The target is the tRNA threonylcarbamoyladenosine biosynthesis protein TsaE, from Pseudomonadota.

Target sequence: MNIKSENEMMATARDLGKVVRDQVYENYVIFLEGDLGAGKTTFVKGFMKGMEFKEVVNSPTFSLIERIDLEKHYVFHIDLYRINNKSELFELDLHEEAYLDKPSIHLIEWPQKGEDVILSPDLKINFKRVKNPNHREIFFEDFSNKLGNNLFSI

Starting minibinder: GRVTIDQEDADGTRRRTTYKPDSAEEVAEVIAELAEHREERGITRDVMFALMDAAGLTEDEEAAIGRDVLGLTDAEVRRLRRAGRAYLRRVRAQ

Backbone model:
Amino acid sequence: MNIKSENEMMATARDLGKVVRDQVYENYVIFLEGDLGAGKTTFVKGFMKGMEFKEVVNSPTFSLIERIDLEKHYVFHIDLYRINNKSELFELDLHEEAYLDKPSIHLIEWPQKGEDVILSPDLKINFKRVKNPNHREIFFEDFSNKLGNNLFSI
Amino acid sequence: GRVTIDQEDADGTRRRTTYKPDSAEEVAEVIAELAEHREERGITRDVMFALMDAAGLTEDEEAAIGRDVLGLTDAEVRRLRRAGRAYLRRVRAQ
Repeated sequence: MNIKSENEMMATARDLGKVVRDQVYENYVIFLEGDLGAGKTTFVKGFMKGMEFKEVVNSPTFSLIERIDLEKHYVFHIDLYRINNKSELFELDLHEEAYLDKPSIHLIEWPQKGEDVILSPDLKINFKRVKNPNHREIFFEDFSNKLGNNLFSI
Repeated sequence: GRVTIDQEDADGTRRRTTYKPDSAEEVAEVIAELAEHREERGITRDVMFALMDAAGLTEDEEAAIGRDVLGLTDAEVRRLRRAGRAYLRRVRAQ
């Protein structure tokens, strides 16, 4: 999928967020894979708008885990970029969803940093920069098929 | 160090954020970001000082951030450092 602007990235992410908000009533894990500046945080912002979150999504500069309590879901935004070793991961409560009273949606940036510790993905989104600096390519890999045909309507 | 803050946004949405700043400079960047969005997020200056204390900053480092990033007087810094420690005591007692 070719993305031609930040606004188009936001709109695509918002559409996915709406699908997840309306169709997912169980825990769901999304991996966001790609280099710095590939559009992952912009995607998170759009996704959160699709989930009906209207406030400021944090810059990920030094935010490691953010849990947002929405009406029907908890949303965890996790950025593992700054994790240097697996003992740091083990000291984090990356499985808090086991204690919560609503389904949890996990958005995990840099998931390869946590491969032996973090939740398995339902969906991977791969972000690539291309020759045009204003464009991006994104590619979905659906592992759990929990969204079914709704993913293809994005 | 790792620092966790519980807060309620202006619209009543609750969130919990864990930060991992590794230097006083990184703490200063977190504080600047929080200050930029302070009213929207409903975060108070005593919570910002609680974050600096929990991150292990020295008195001089906290004062420098209070002065240079938040534009506070020395008297305000002293008051807010005290309030930040009180906040941490309340949170840890829960």

Every structure and effect described here is a prediction, and none rests on a binding measurement.

## Step 1

Q: With the starting design as the reference, what happens if we change binder Arg2 to Phe and Val30 to Asn?

A: The predicted effect is strongly negative. In the reference, Arg2 on the first strand lies against target Glu91 and Leu92, and Val30 on the first helix against target Phe62. The variant cannot be placed reliably, so it offers no contacts to compare. Polar Asn may be a poor neighbor for an aromatic ring, but either substitution could be responsible.

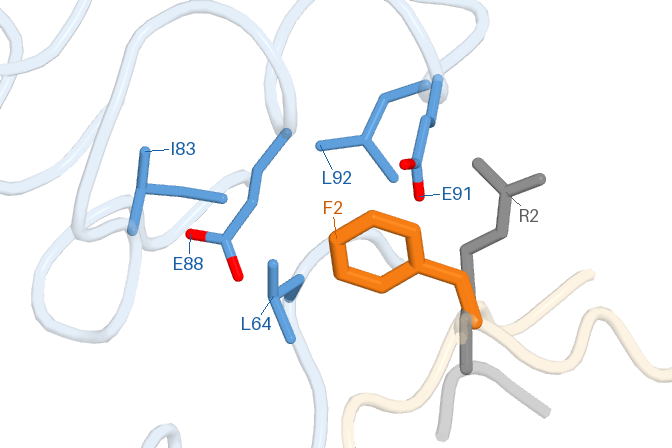
Binder Arg2 to Phe near target Glu88, Glu91 and Leu92, with the old side chain gray, the new one orange and target residues blue. Each close-up shows one of several predicted models, with close polar atoms joined by dashes; the text counts only contacts that most of the models share.

## Step 2

Q: What about Thr17 to His with Asp22 to Glu?

A: The calculation disfavors this pair. Thr17, on the binder's second strand, hydrogen-bonds to target Glu66, whereas His only rests against it. Binder Arg41 also loses its salt bridge to Glu66. In the following loop, Asp22 pairs with target Arg82, but the longer Glu ends up near the like charge of target Glu88. Both sites plausibly contribute.

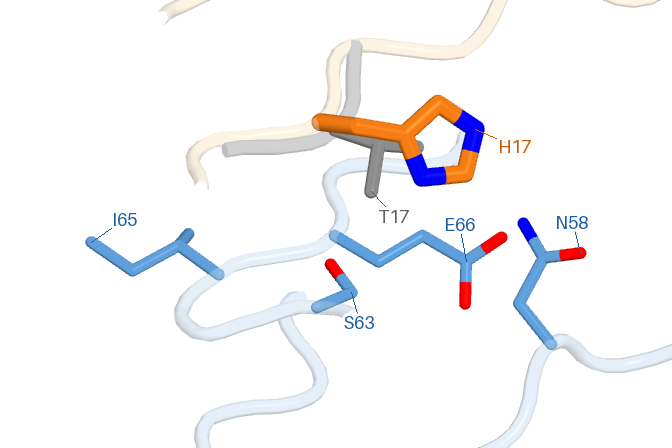
Binder Thr17 to His beside target Ser63, Ile65 and Glu66.

## Step 3

Q: How does the binder fare with Asp22 to Pro and Glu33 to Asp?

A: It is heavily disfavored by the calculation. No dependable complex emerges, so we can only reason from the reference. Pro cannot supply Asp22's salt bridge to target Arg82, and Asp may be too short to reach the backbone of target Ser59, which Glu33 hydrogen-bonds from the first helix.

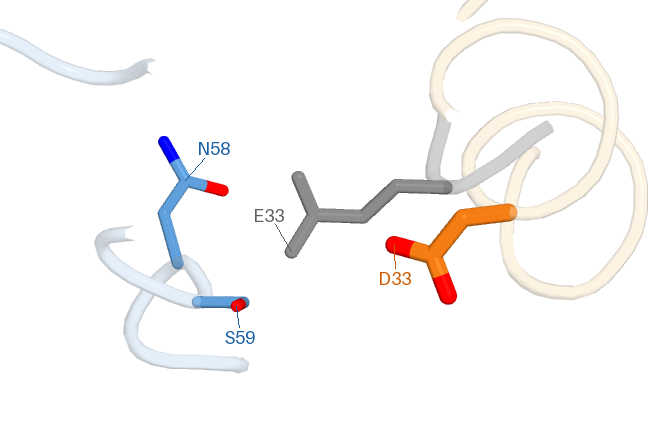
Binder Glu33 to Asp near target Asn58 and Ser59, with the variant laid onto the earlier design's pose.

## Step 4

Q: Suppose we combine Arg2 to Phe, Thr13 to Val, Thr18 to Ile and Ile31 to Val?

A: The predicted effect is positive, and this design becomes the reference. Phe2 keeps the contacts with target Glu91 and Leu92 and adds Leu64 and Glu88. Ile18 preserves the second strand's backbone hydrogen bonds to target Leu64 and Ile65, while its side chain now packs against Ile65 and Leu92. Val13 sits on target Phe53 as Thr did, and helix position 31 has no stable target contact either way.

Fuller coverage of a nonpolar patch is a likely explanation, though no substitution is isolated. Phe2 is evidently tolerated here, which turns suspicion in step 1 toward Asn30.

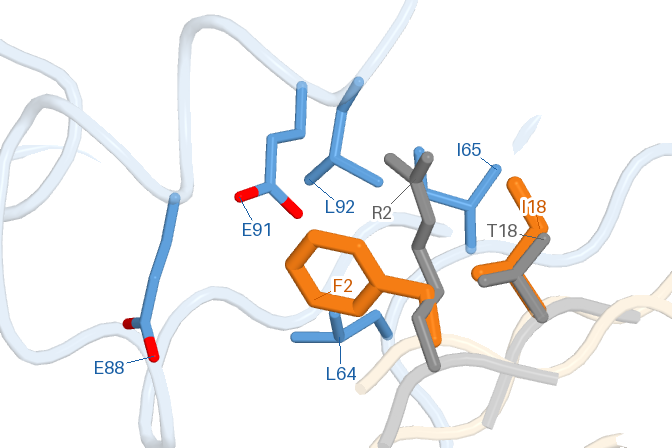
Binder Arg2 to Phe and Thr18 to Ile with target Leu64, Ile65, Glu88, Glu91 and Leu92.

## Step 5

Q: What follows from Phe2 to Tyr, Arg16 to Asn, Ile18 to Trp and Lys20 to Val?

A: The predicted effect is negative by a wide margin. The variant's position on the target is uncertain. The substitutions remove the charges that pair binder Arg16 with target Glu96 and binder Lys20 with target Glu88. Tyr and Trp might also crowd the patch around target Leu92, but we cannot divide the blame.

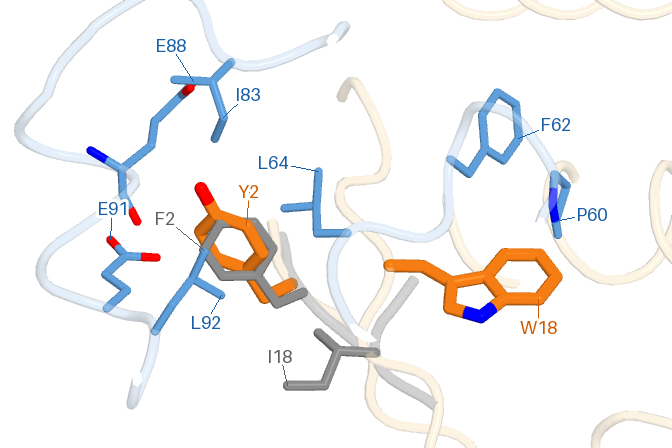
Binder Phe2 to Tyr and Ile18 to Trp near target Leu64, Glu88, Glu91 and Leu92.

## Step 6

Q: And Phe2 to Tyr with Arg16 to Gln, Glu40 to Gln and Arg41 to Lys?

A: This set is disfavored by the calculation. Tyr2 retains target Glu91 and Leu92 but gives up Leu64 and Glu88. Gln16 keeps the backbone pairing with target Arg67 and loses the salt bridge to Glu96. On the helix, position 40 only grazes the target before and after, while Lys41 fails to hold Arg's bridge to target Glu66. That suggests positive charge alone is insufficient there.

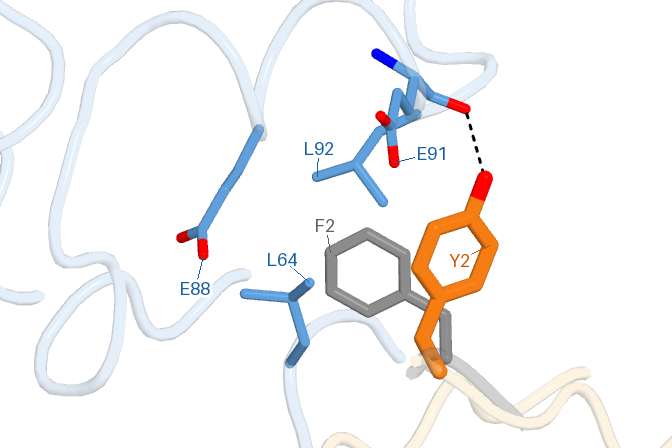
Binder Phe2 to Tyr among target Leu64, Glu88, Glu91 and Leu92.

## Step 7

Q: What do Arg15 to Thr and Arg16 to Asn do on the second strand?

A: Their predicted effect is negative. Arg15 forms salt bridges with target Glu55 and Glu66, whereas Thr only packs on target Phe53 and Ile68. Asn16 keeps the backbone pairing but not the bridge to target Glu96, and binder Thr17 loses its hydrogen bond to Glu66. These acidic residues appear to be better served by long, basic side chains.

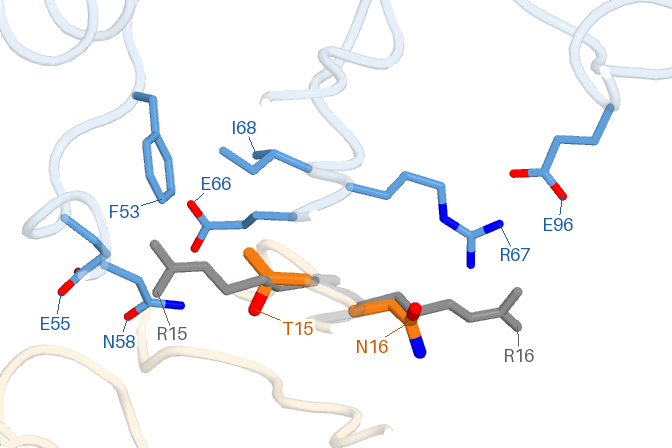
Binder Arg15 to Thr and Arg16 to Asn near target Phe53, Glu55, Glu66, Arg67 and Glu96.

## Step 8

Q: Where do Tyr19 to His and Glu33 to His take us?

A: The calculation strongly disfavors them. In the reference, Tyr19 on the second strand rests on target Ser63, and Glu33 only brushes target Asn58 and Ser59. His offers a smaller, more polar ring at position 19, but without a trustworthy model of the complex, these modest contacts do not explain so large a drop.

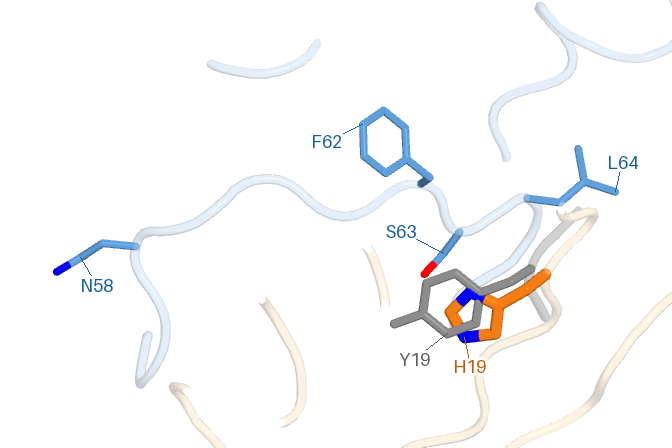
Binder Tyr19 to His near target Phe62, Ser63 and Leu64.

## Step 9

Q: What if we try Phe2 to Asn and Arg16 to Trp?

A: A large negative effect is predicted. The binder finds no convincing placement. Small, polar Asn probably cannot cover target Leu64 and Leu92 as Phe does, and Trp puts an uncharged, bulky ring where Arg reaches target Glu96.

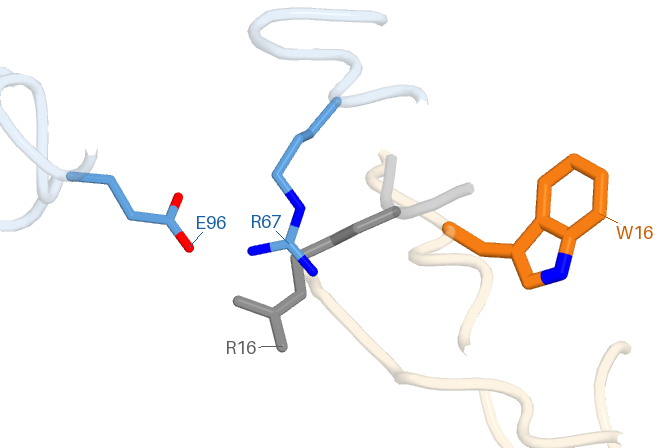
Binder Arg16 to Trp near target Arg67 and Glu96, with the variant laid onto the earlier design's pose.

## Step 10

Q: How do Arg14 to Lys and Thr17 to Val compare with the reference?

A: The predicted effect is about neutral, and the reference stays. Lys14 retains the strand's backbone bond to target Asp69 but not the salt bridge. Val17 trades a hydrogen bond to target Glu66 for packing on Pro60, and binder Arg41 loses its bridge to Glu66. Either these polar contacts are dispensable here or the new packing offsets them.

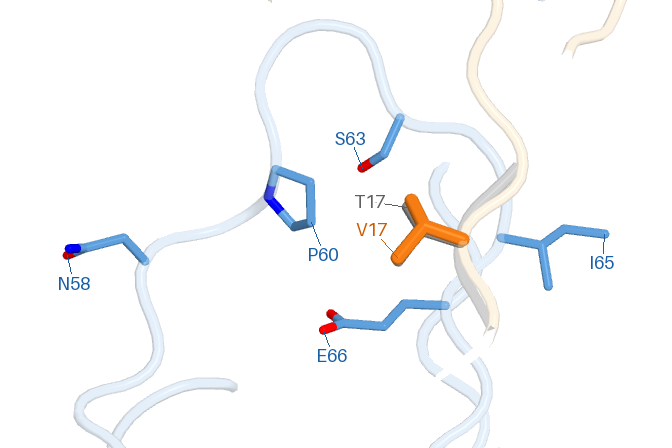
Binder Thr17 to Val near target Pro60 and Glu66.

## Step 11

Q: What comes of Asp11 to Ser and Pro21 to Leu?

A: The pair is favored by the calculation and gives us a new reference. Pro21, at the end of the second strand, hardly reaches target Phe62, whereas Leu packs against it, a natural match for an aromatic ring. In the loop between the strands, Asp11 has no stable target contact, and Ser just skims target Glu55. Better packing and less negative charge near Glu55 could both help, even though binder Arg14 loses its bridge to target Asp69.

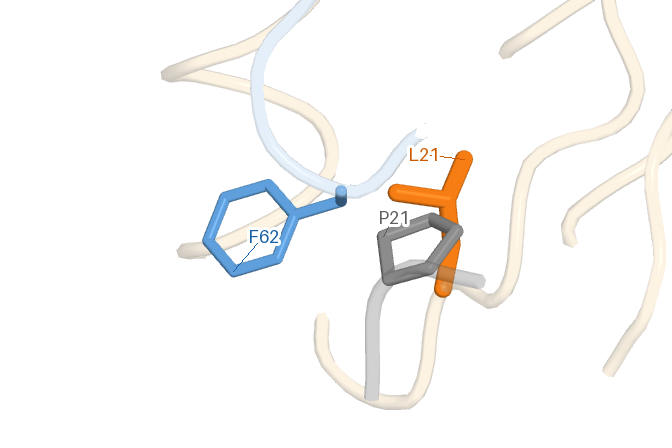
Binder Pro21 to Leu beside target Phe62.

## Step 12

Q: What is the result of Tyr19 to Phe with Val30 to Asn?

A: The predicted effect is sharply negative. Phe19 stays on target Ser63 but shifts from Pro60 to Phe62. Asn30 still touches Phe62, yet binder Glu26 loses its packing there and binder Lys20 its backbone bond to that residue. Asn30 has now appeared in two steep declines, suggesting that a polar amide disturbs the nonpolar surroundings of Phe62.

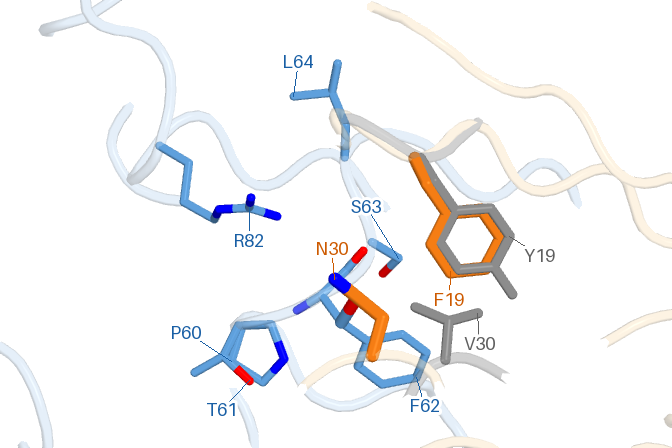
Binder Tyr19 to Phe and Val30 to Asn around target Pro60, Phe62 and Ser63.

## Step 13

Q: How about Arg16 to Asn, Leu21 to Phe, Glu40 to Gln and Arg41 to Val?

A: The calculation disfavors the combination. Asn16 still pairs with target Arg67, Phe21 still packs on target Phe62, and position 40 remains peripheral. The clearest losses center on target Glu66. Val41 touches target Val57 in place of Arg's contact with Pro60 and bridge to Glu66, and binder Thr17 loses its hydrogen bond. Arg16 has no bridge to target Glu96 in this reference, so losing one cannot be the cause.

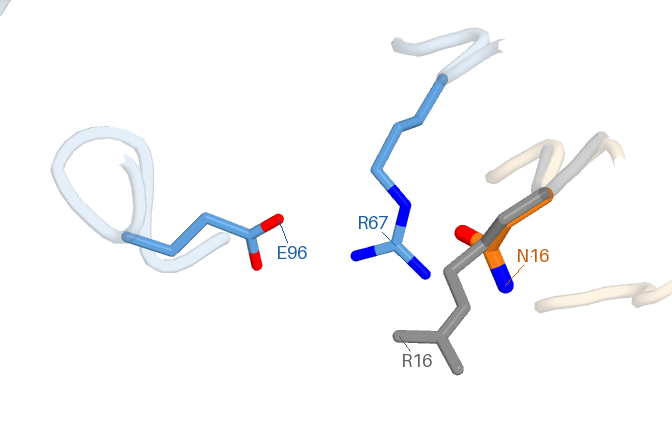
Binder Arg16 to Asn near target Arg67 and Glu96.

## Step 14

Q: What happens with Leu21 to Lys and Arg41 to Leu?

A: They are strongly disfavored by the calculation. The binder shifts on the target. Lys21 does not hold target Phe62, and Leu41 meets target Leu36 instead of Pro60 and Glu66. Binder Lys20 also loses its backbone bond to Phe62. A charge at a nonpolar site and a nonpolar group at a charged site plausibly loosen the original arrangement together.

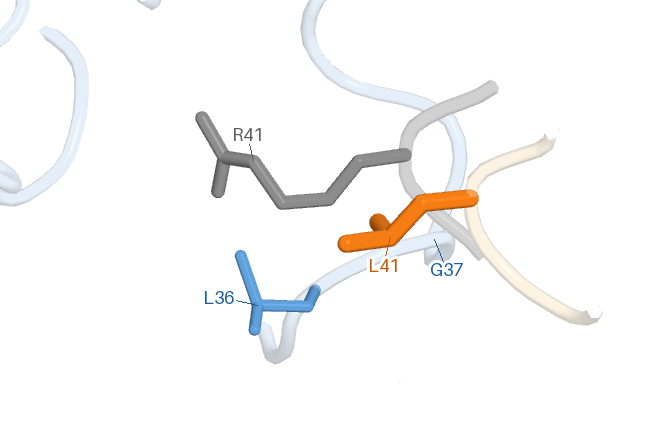
Binder Arg41 to Leu near target Leu36 and Gly37, with the old binder laid onto the new pose.

## Step 15

Q: What do we get from Tyr19 to Phe with Glu29 to Gln?

A: The predicted effect is positive, and both substitutions are kept. Phe19 packs on target Pro60 and Ser63 as Tyr did, so the hydroxyl seems unnecessary. On the helix, neutral Gln29 adds target Thr61 to the contact with Phe62. Binder Leu34 and Glu40 gain packing on target Pro60 and Val57, respectively, suggesting a closer fit along this loop. Phe19's presence here further implicates Asn30 in step 12.

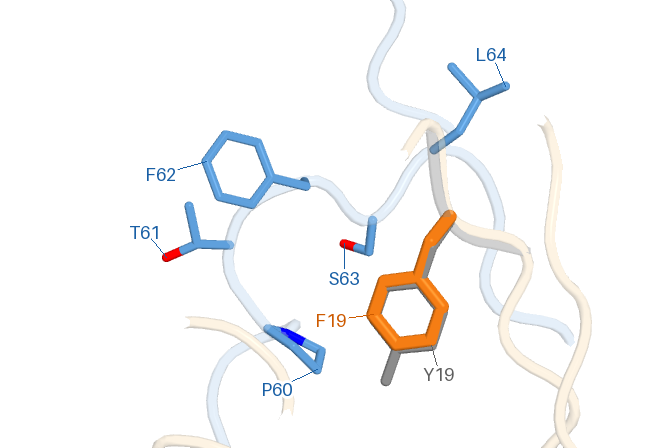
Binder Tyr19 to Phe near target Pro60, Phe62 and Ser63.

## What the target wants

The best design carries the substitutions of steps 4, 11 and 15. The calculation strongly favors it over the start and models its interface with confidence.

Final minibinder: GFVTIDQEDASGVRRRTIFKLDSAEEVAQVVAELAEHREERGITRDVMFALMDAAGLTEDEEAAIGRDVLGLTDAEVRRLRRAGRAYLRRVRAQ

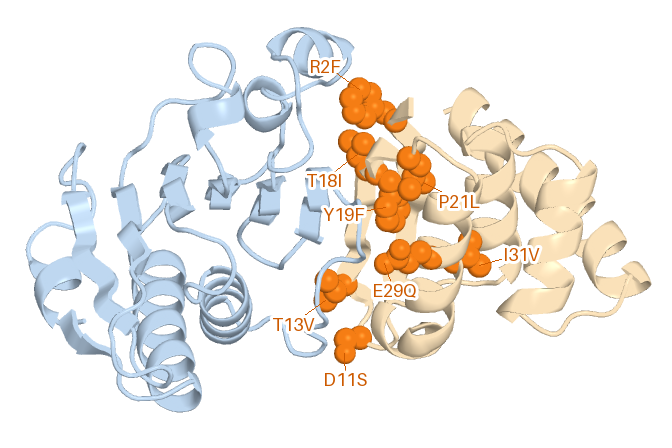
The final complex, with the target pale blue, the binder pale orange and side chains that differ from the start as orange spheres.

The predictions favor a binder strand, residues 14 to 20, whose backbone pairs with the target between Phe62 and Asp69. Around it they favor nonpolar side chains on the binder: Phe2 over target Leu64 and Leu92, Ile18 on Ile65, Phe19 on Pro60 and Ser63, and Leu21 and Val30 on Phe62, with neutral Gln29 alongside.

They also favor complementary charges, with binder Arg15 and Arg41 facing target Glu66, Lys20 facing Glu88, and Asp22 and Glu26 facing Arg82. Binder Arg16 and Glu33 are worth keeping, since every design replacing them is disfavored, whereas positions 14 and 17 tolerate conservative changes.

Avoid Asn30, Lys21, Tyr or Asn at position 2, and replacements for Arg41. Because the substitutions always come in groups, each of these preferences is an inference from the predicted patterns.